User: What is the target, and where is the site?

Model: It is ribosome-binding factor A from an unclassified Candidatus Aminicenantes bacterium, possibly just one domain of it. The site spans two helical stretches and their adjoining loops.

User: Here is the target: MESGRRPKRVANLIKEALGPILVREFQGGGSGLITVTRVEMTADLQTARVYLSFFGGVPEQEVFELIEQRTGYLRKCIASEVKLKYNPHLIFVRDPAPEYERRLDRLMEHLKDEDK

And the starting nanobody: QVQLQESGGGLVQPGGSLRLSCAASGSISSINYMGWYRQTPGNQRELVATIGRSGSAYYADSLKGRFTISRENAENTVYLQMNSLKPEDTAIYYCKYRAFYKDGPSEEYWGQGTQVTVSS

A model of the two together, with the target as the first chain:
Amino acid sequence: MESGRRPKRVANLIKEALGPILVREFQGGGSGLITVTRVEMTADLQTARVYLSFFGGVPEQEVFELIEQRTGYLRKCIASEVKLKYNPHLIFVRDPAPEYERRLDRLMEHLKDEDK
Amino acid sequence: QVQLQESGGGLVQPGGSLRLSCAASGSISSINYMGWYRQTPGNQRELVATIGRSGSAYYADSLKGRFTISRENAENTVYLQMNSLKPEDTAIYYCKYRAFYKDGPSEEYWGQGTQVTVSS
């Protein structure tokens, strides 16, 4: 058994693949920005807990529910784009990441790019 | 396949109002969003507003308070009420329908566009 490095390696592979998948499948005229902030794997590598944060677009609650309704499809996308020994089930969780930092970044962008 | 029929555009004086409609027909998904986008010459198409079947709506920040999106699910029709119109609102307005499926890729459909012109 690896010293916890294999779940971390698989988690990183899933995080790297899922980011572009979510942009492709949900971004497009009003879905806003969806970010995978981290992924946690179970020790048996059969389940991935995926933490999401949201920036703009369709209301966060509805978009999150839509992602949850499409977990089966997203799992298939990962399987087709990343070769894993086990194709894990996905559990999505809203990430209560530092709201201050996200809010500050949005404010700074508005001050620089505001059209009026 | 989904077809979109837009209506309600036209010429209006500054300060006036218009109401756009867009009806979706065909193979209507159980999970969908409808919305409005607009485009001026030389610029990218930009979001105006979008609304889900629950009625939850999102508006571009610059348009908050002047425009109201609503939808009638029984007829799969979305409306955009545009009040206090300004010359900078002059654009082609496009209806967008976005369908989501549990086990397949999402689909999107665009209307042909309807011209809104705000000038004296």

How should I read your answers?

Model: Every structure and binding verdict here comes from computation, not experiment. Numbering runs sequentially along each chain, without an antibody scheme. Mutations are always in the nanobody, and each candidate is compared with the working design, the best so far.

User: The starting design has no reliable pose, so Phe100 in CDR3 has no assignable contacts. What is the net effect of Phe100Arg?

Model: A predicted net loss in binding. Trading the aromatic ring for a positive charge leaves the pose uncertain, so contacts cannot say why.

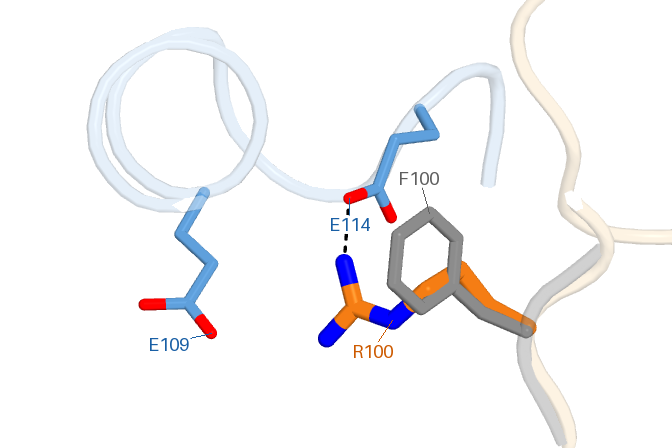
Phe100Arg near target Glu109 and Glu114, with the old binder overlaid on the new pose; close-ups show old side chains gray, new ones orange and target residues blue. Only one of the repeated predictions is pictured each time, with dashes for its possible hydrogen bonds; the text follows the consensus of the predictions, so the two can differ.

User: Lys102 in CDR3 also lacks defined partners. Estimate whether Lys102Asp improves, impairs or maintains binding.

Model: It likely impairs predicted binding. The charge reversal yields no dependable pose to interpret.

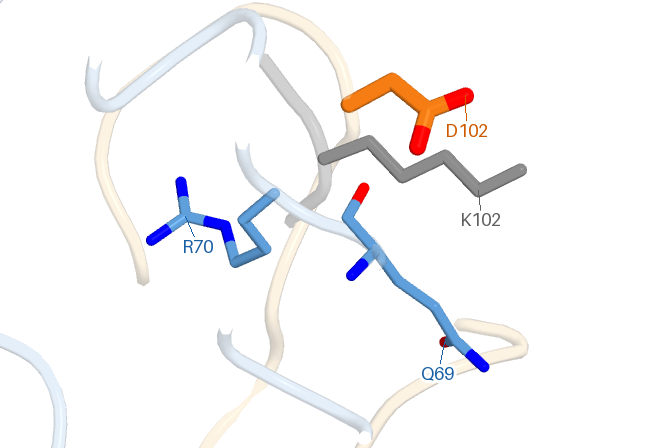
Lys102Asp with target Gln69 and Arg70.

User: Give me a call on Ile31Leu + Tyr58Val, in CDR1 and CDR2, neither with established contacts: keep, cut or indifferent?

Model: Cut; modelled binding worsens. The pose stays unresolved, and the two effects cannot be separated.

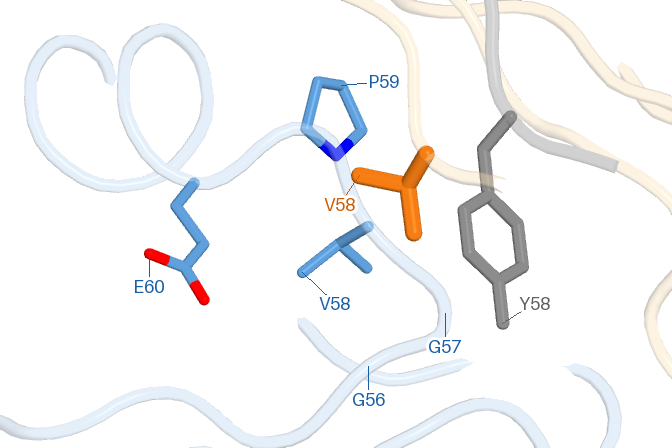
Tyr58Val beside target residues Gly56 through Glu60.

User: Would ordering Ser56Arg + Glu108Asn give me a better binder? These CDR2 and CDR3 positions have no known partners either.

Model: No, a worse one by prediction. The nanobody becomes more positive, but no trustworthy pose emerges to explain the loss.

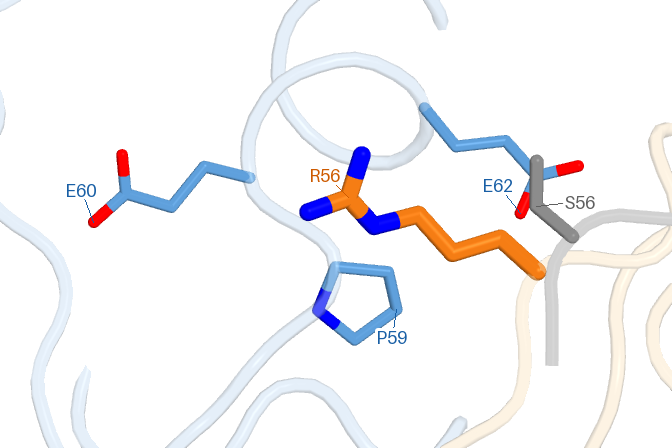
Ser56Arg with target Pro59, Glu60 and Glu62.

User: Does Tyr101Val, at another CDR3 position without assigned contacts, cost us anything?

Model: No, it gains predicted binding and becomes the working design. A credible pose appears, with the Val101 backbone hydrogen-bonding to target Arg70. That bond needs no particular side chain, so valine's advantage is unexplained.

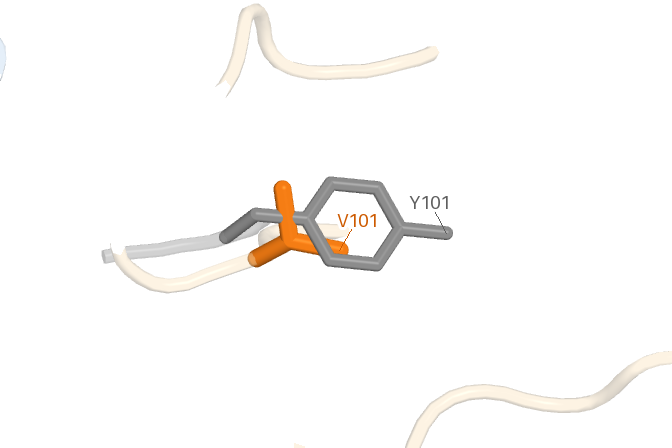
Tyr101Val, with no target residue near enough to draw.

User: Thr50 in CDR2 grazes target Gly57, Val58 and Pro59. What is the net effect of Thr50Ser?

Model: A computed net loss, and the pose becomes uncertain again. Threonine's extra methyl may steady the nanobody surface facing this loop, though such light contacts are thin evidence.

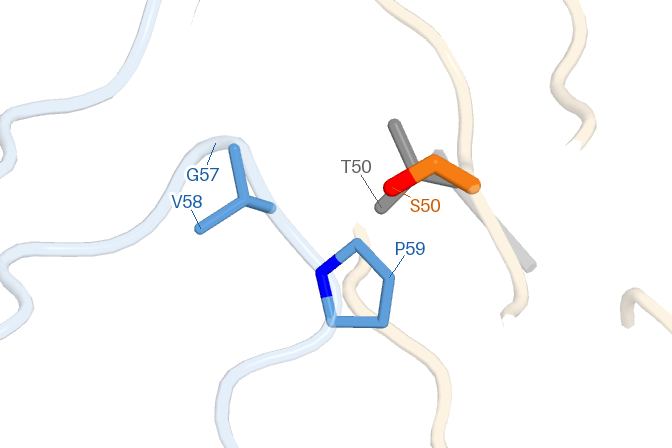
Thr50Ser with target Gly57, Val58 and Pro59.

User: Tyr33 in CDR1 hydrogen-bonds to the target's Phe26 backbone and rests on Pro59 and Val63. Ser54 in CDR2 hydrogen-bonds to target Glu62. What is your estimate for Tyr33Leu + Ser54Lys?

Model: It likely improves predicted binding by a large margin, and both mutations carry forward. Leu33 nestles against target Val63 and Leu66. Lys54 lies along target Glu62, bonds to it through the backbone and forms a salt bridge with Glu65. Nanobody Ser56 also engages Glu62, while Arg98 loses a bond to the target's Glu25 backbone. Leucine plausibly suits the hydrophobic patch and lysine the acidic one, but neither can be credited alone.

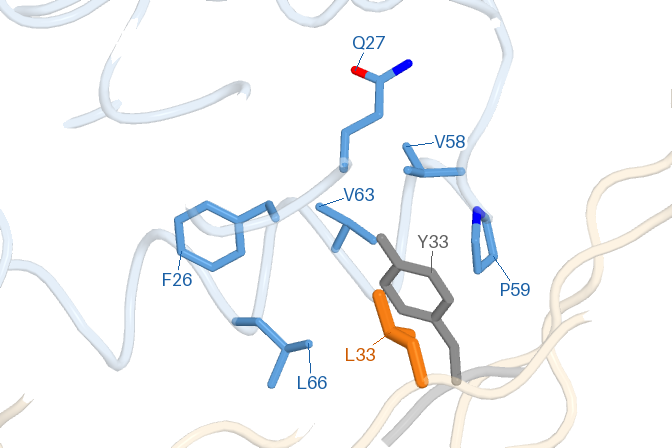
Tyr33Leu with target Phe26, Gln27, Val58, Pro59, Val63 and Leu66.

User: In CDR3, Asp103 forms a salt bridge with target Lys76, and Pro105 brushes target Glu25, Arg70 and Tyr73. Keep or cut Asp103Glu + Pro105Glu?

Model: Cut; predicted binding worsens sharply, and no reliable pose remains. Glutamate preserves the charge at 103, so its extra length or the loss of proline's rigidity may be responsible.

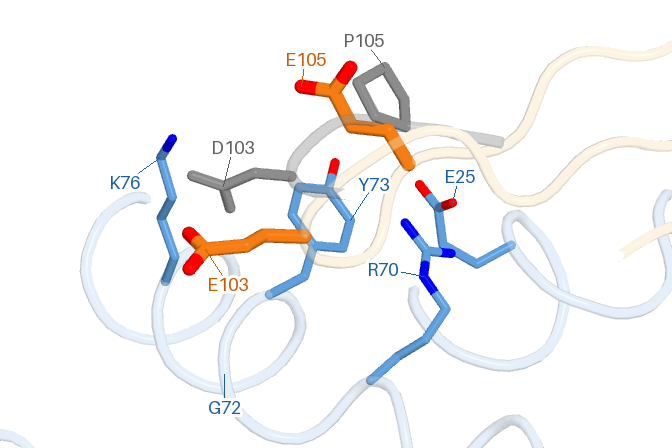
Asp103Glu + Pro105Glu overlaid on the earlier pose, with target Glu25, Arg70, Tyr73 and Lys76.

User: Leu33 sits against target Val63 and Leu66. Would ordering Leu33Phe give me a better binder?

Model: No, the model expects a worse one. Phe33 contacts target Pro59, Glu62 and Val63 but misses Leu66. Nanobody Thr50 gains packing on target Val58 and Pro59, while Tyr58 loses Pro59 and Ser56 loses a bond to Glu62. The earlier tyrosine also missed Leu66, suggesting that a ring fits this patch less well than leucine.

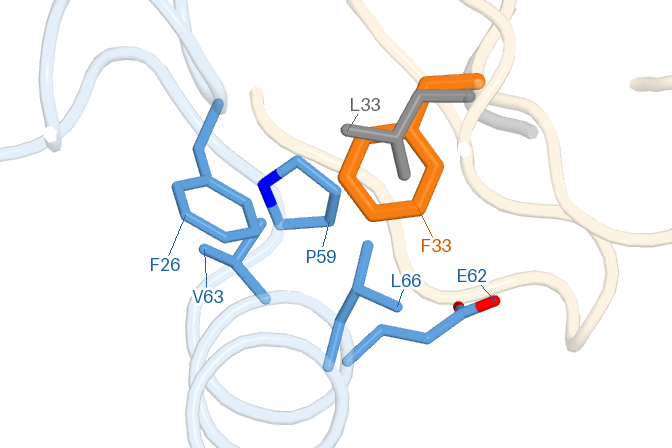
Leu33Phe with target Phe26, Pro59, Glu62, Val63 and Leu66.

User: Arg98 in CDR3 hydrogen-bonds to the target's Arg24 backbone and leans on Glu25 and Phe26, while Pro105 makes only glancing contacts. Does Arg98His + Pro105Tyr cost us anything?

Model: Yes, much of the predicted binding is lost, along with any dependable pose. Histidine probably lacks arginine's reach, though replacing the proline could matter as much.

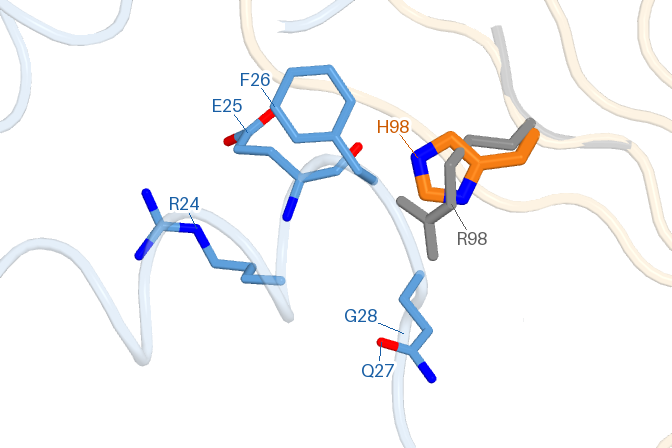
Arg98His overlaid on the earlier pose, with target residues Arg24 through Gly28.

User: Ser106 in CDR3 hydrogen-bonds to both the backbone and side chain of target Glu25. What is the net effect of Ser106Arg?

Model: A large net loss in modelled binding. Arg106 lies against target Arg24 and Glu25 and bonds to the Arg24 backbone, but keeps only its own backbone bond to Glu25. Nanobody Tyr37 gains a bond, Lys96 loses one, Arg98 switches partners, and Leu33 leaves target Val63. Serine's small hydroxyl seems to fit where a long cation disturbs its neighbors.

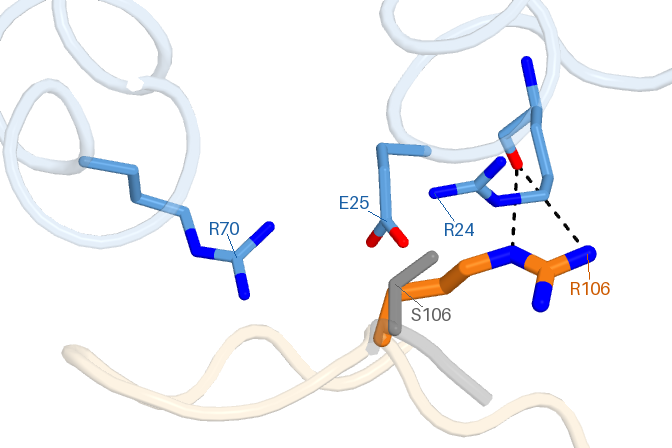
Ser106Arg with target Arg24, Glu25 and Arg70.

User: Ser56 hydrogen-bonds to and rests on target Glu62, and Asp103 pairs with target Lys76. Estimate the effect of Ser56Ala + Asp103Ala.

Model: It likely impairs computed binding. Ala56 only skims target Pro59 and Glu62, Ala103 only skims Tyr73 and Lys76, and Leu33 slips off Leu66. Losing the hydrogen bonds and salt bridge is a plausible cause, with each mutation's share unknown.

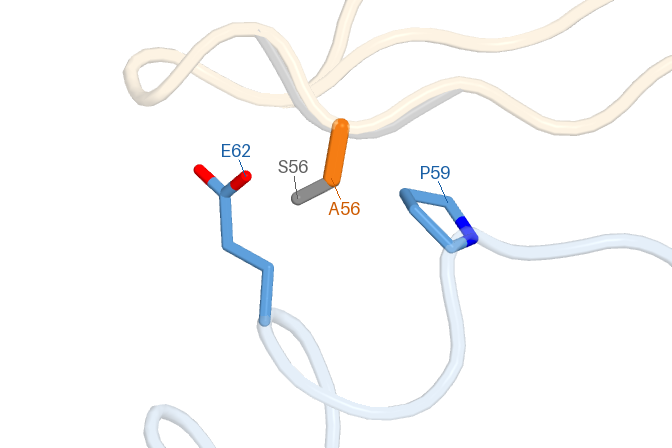
Ser56Ala with target Pro59 and Glu62, the old binder overlaid on the new pose.

User: Starting again from that Asp103 salt bridge and the lightly touching Pro105, what is your call on Asp103Gly + Pro105Ser?

Model: Cut; predicted binding falls steeply. The Ser105 backbone bonds to target Tyr73, but Gly103 gives up Lys76, and Ser56 loses a bond to target Glu62. Together, the mutations probably loosen CDR3 as well as removing its charge pair.

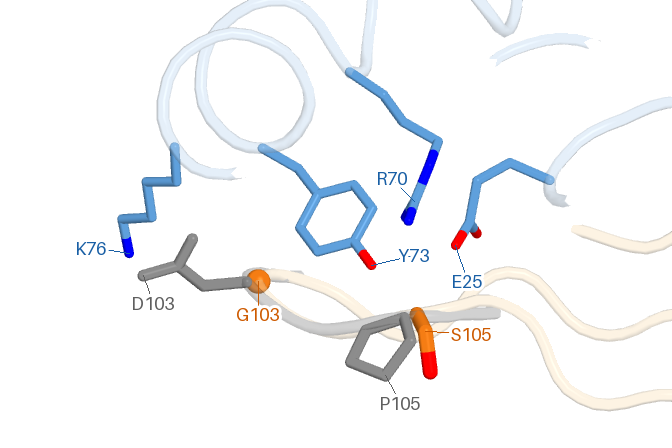
Asp103Gly + Pro105Ser with target Glu25, Arg70, Tyr73 and Lys76.

User: Gly52 in CDR2 just reaches target Pro59 and Glu62. Would Gly52Arg be a better binder to order?

Model: No, a far worse one by prediction. Arg52 bonds to target Ser31 and presses on Glu62, but the pose shifts. Leu33 leaves target Val63 and Leu66, and framework Leu47 leaves target Gly57. There seems to be too little room for arginine, even beside an acid.

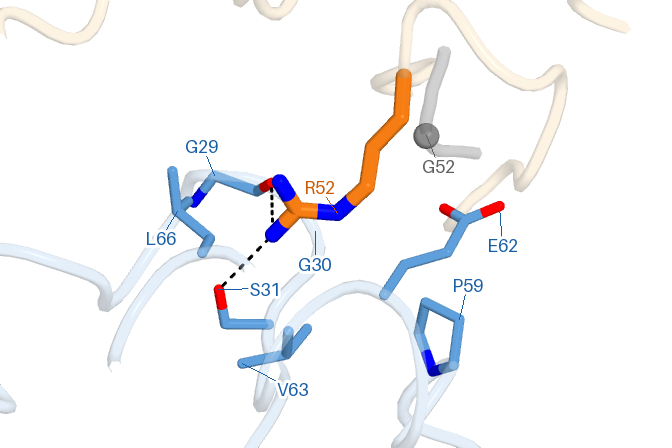
Gly52Arg with target Gly30, Ser31, Pro59, Glu62, Val63 and Leu66.

User: Ile31 rests on target Leu66, and the Val101 backbone bonds to target Arg70. Does Ile31Leu + Val101Tyr cost us anything?

Model: No, it gains predicted binding and is the new working design. Both positions keep those contacts. Leu33 adds target Pro59, the Gly55 backbone bonds to target Glu62, and Arg98 regains the target's Glu25 backbone, while Ser56 and Lys96 each lose a bond. The interface may simply settle better. Leu31 appeared in an earlier losing pair, and replacing Tyr101 once helped, so context appears to matter and neither gets sole credit.

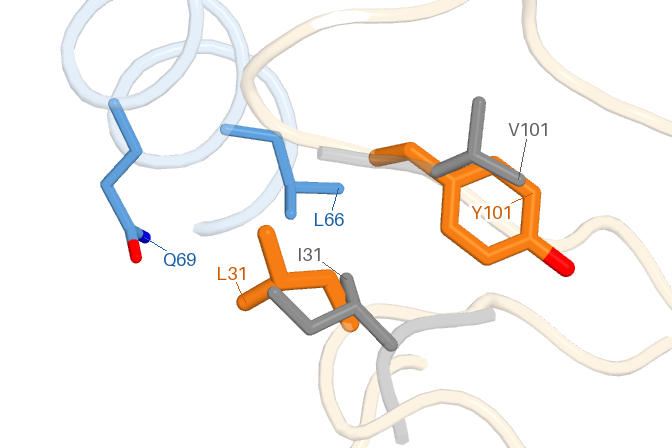
Ile31Leu + Val101Tyr with target Leu66 and Gln69.

User: Pro105 now sits against target Tyr73. What is the net effect of Pro105Lys?

Model: A predicted net loss. Lys105 only grazes target Arg70 and Tyr73, Ser106 stops packing on target Glu25, and Leu33 loses target Pro59. Every candidate replacing this proline fares worse, which suggests that its ring shapes the loop, though only this one isolates it.

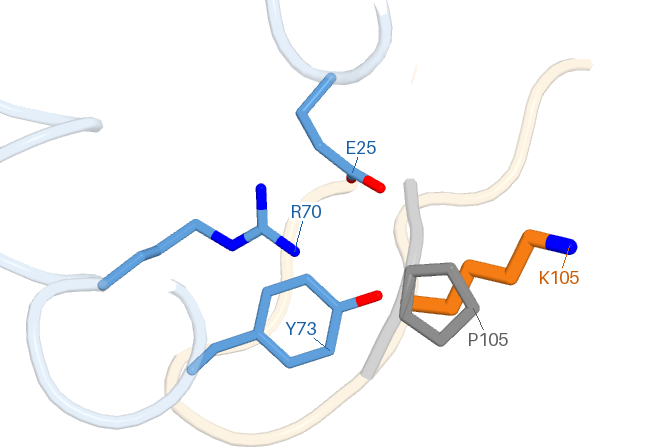
Pro105Lys with target Glu25, Arg70 and Tyr73.

User: Which design is best overall?

Model: The one carrying Ile31Leu + Tyr33Leu + Ser54Lys, with Tyr101 restored. It has a confidently modelled interface and far better predicted binding than the start.

Its sequence is: QVQLQESGGGLVQPGGSLRLSCAASGSISSLNLMGWYRQTPGNQRELVATIGRKGSAYYADSLKGRFTISRENAENTVYLQMNSLKPEDTAIYYCKYRAFYKDGPSEEYWGQGTQVTVSS

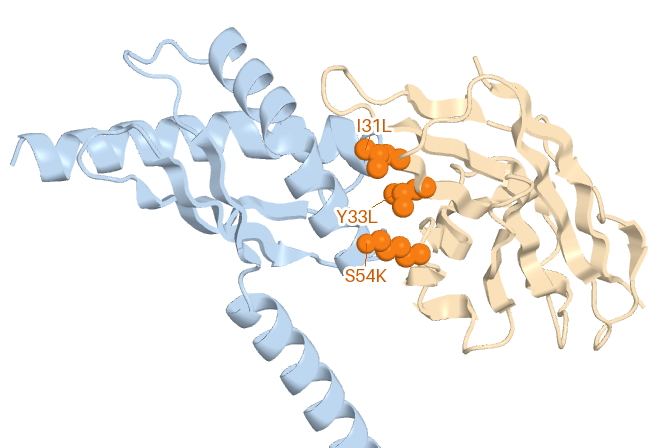
The final complex, with the target pale blue, the nanobody pale orange and side chains differing from the start as orange spheres.

User: So what does this target want from a binder?

Model: The predictions favor hydrophobic cover for target Phe26, Pro59 and Leu66, supplied by nanobody Leu31, Leu33 and Phe100, with Tyr58 and Leu47 against the target's Gly56 to Pro59 loop. In CDR2, they favor backbone bonds from positions 53 to 56 to target Glu62, and a lysine at 54 reaching Glu65.

In CDR3, they favor a long donor, Arg98, for the target's Arg24 and Glu25 backbone, a small hydroxyl, Ser106, for Glu25, and Pro105 against Tyr73. The backbones of nanobody positions 101 and 104 hold target Arg70. Asp103 looks worth retaining, although it is never changed alone and its salt bridge is not among the final contacts.

They disfavor arginine at 52 or 106, an aromatic ring at 33, trimming Thr50 to serine and replacing Pro105. Added positive charge appears useful only where it has room and leaves the hydrophobic contacts intact.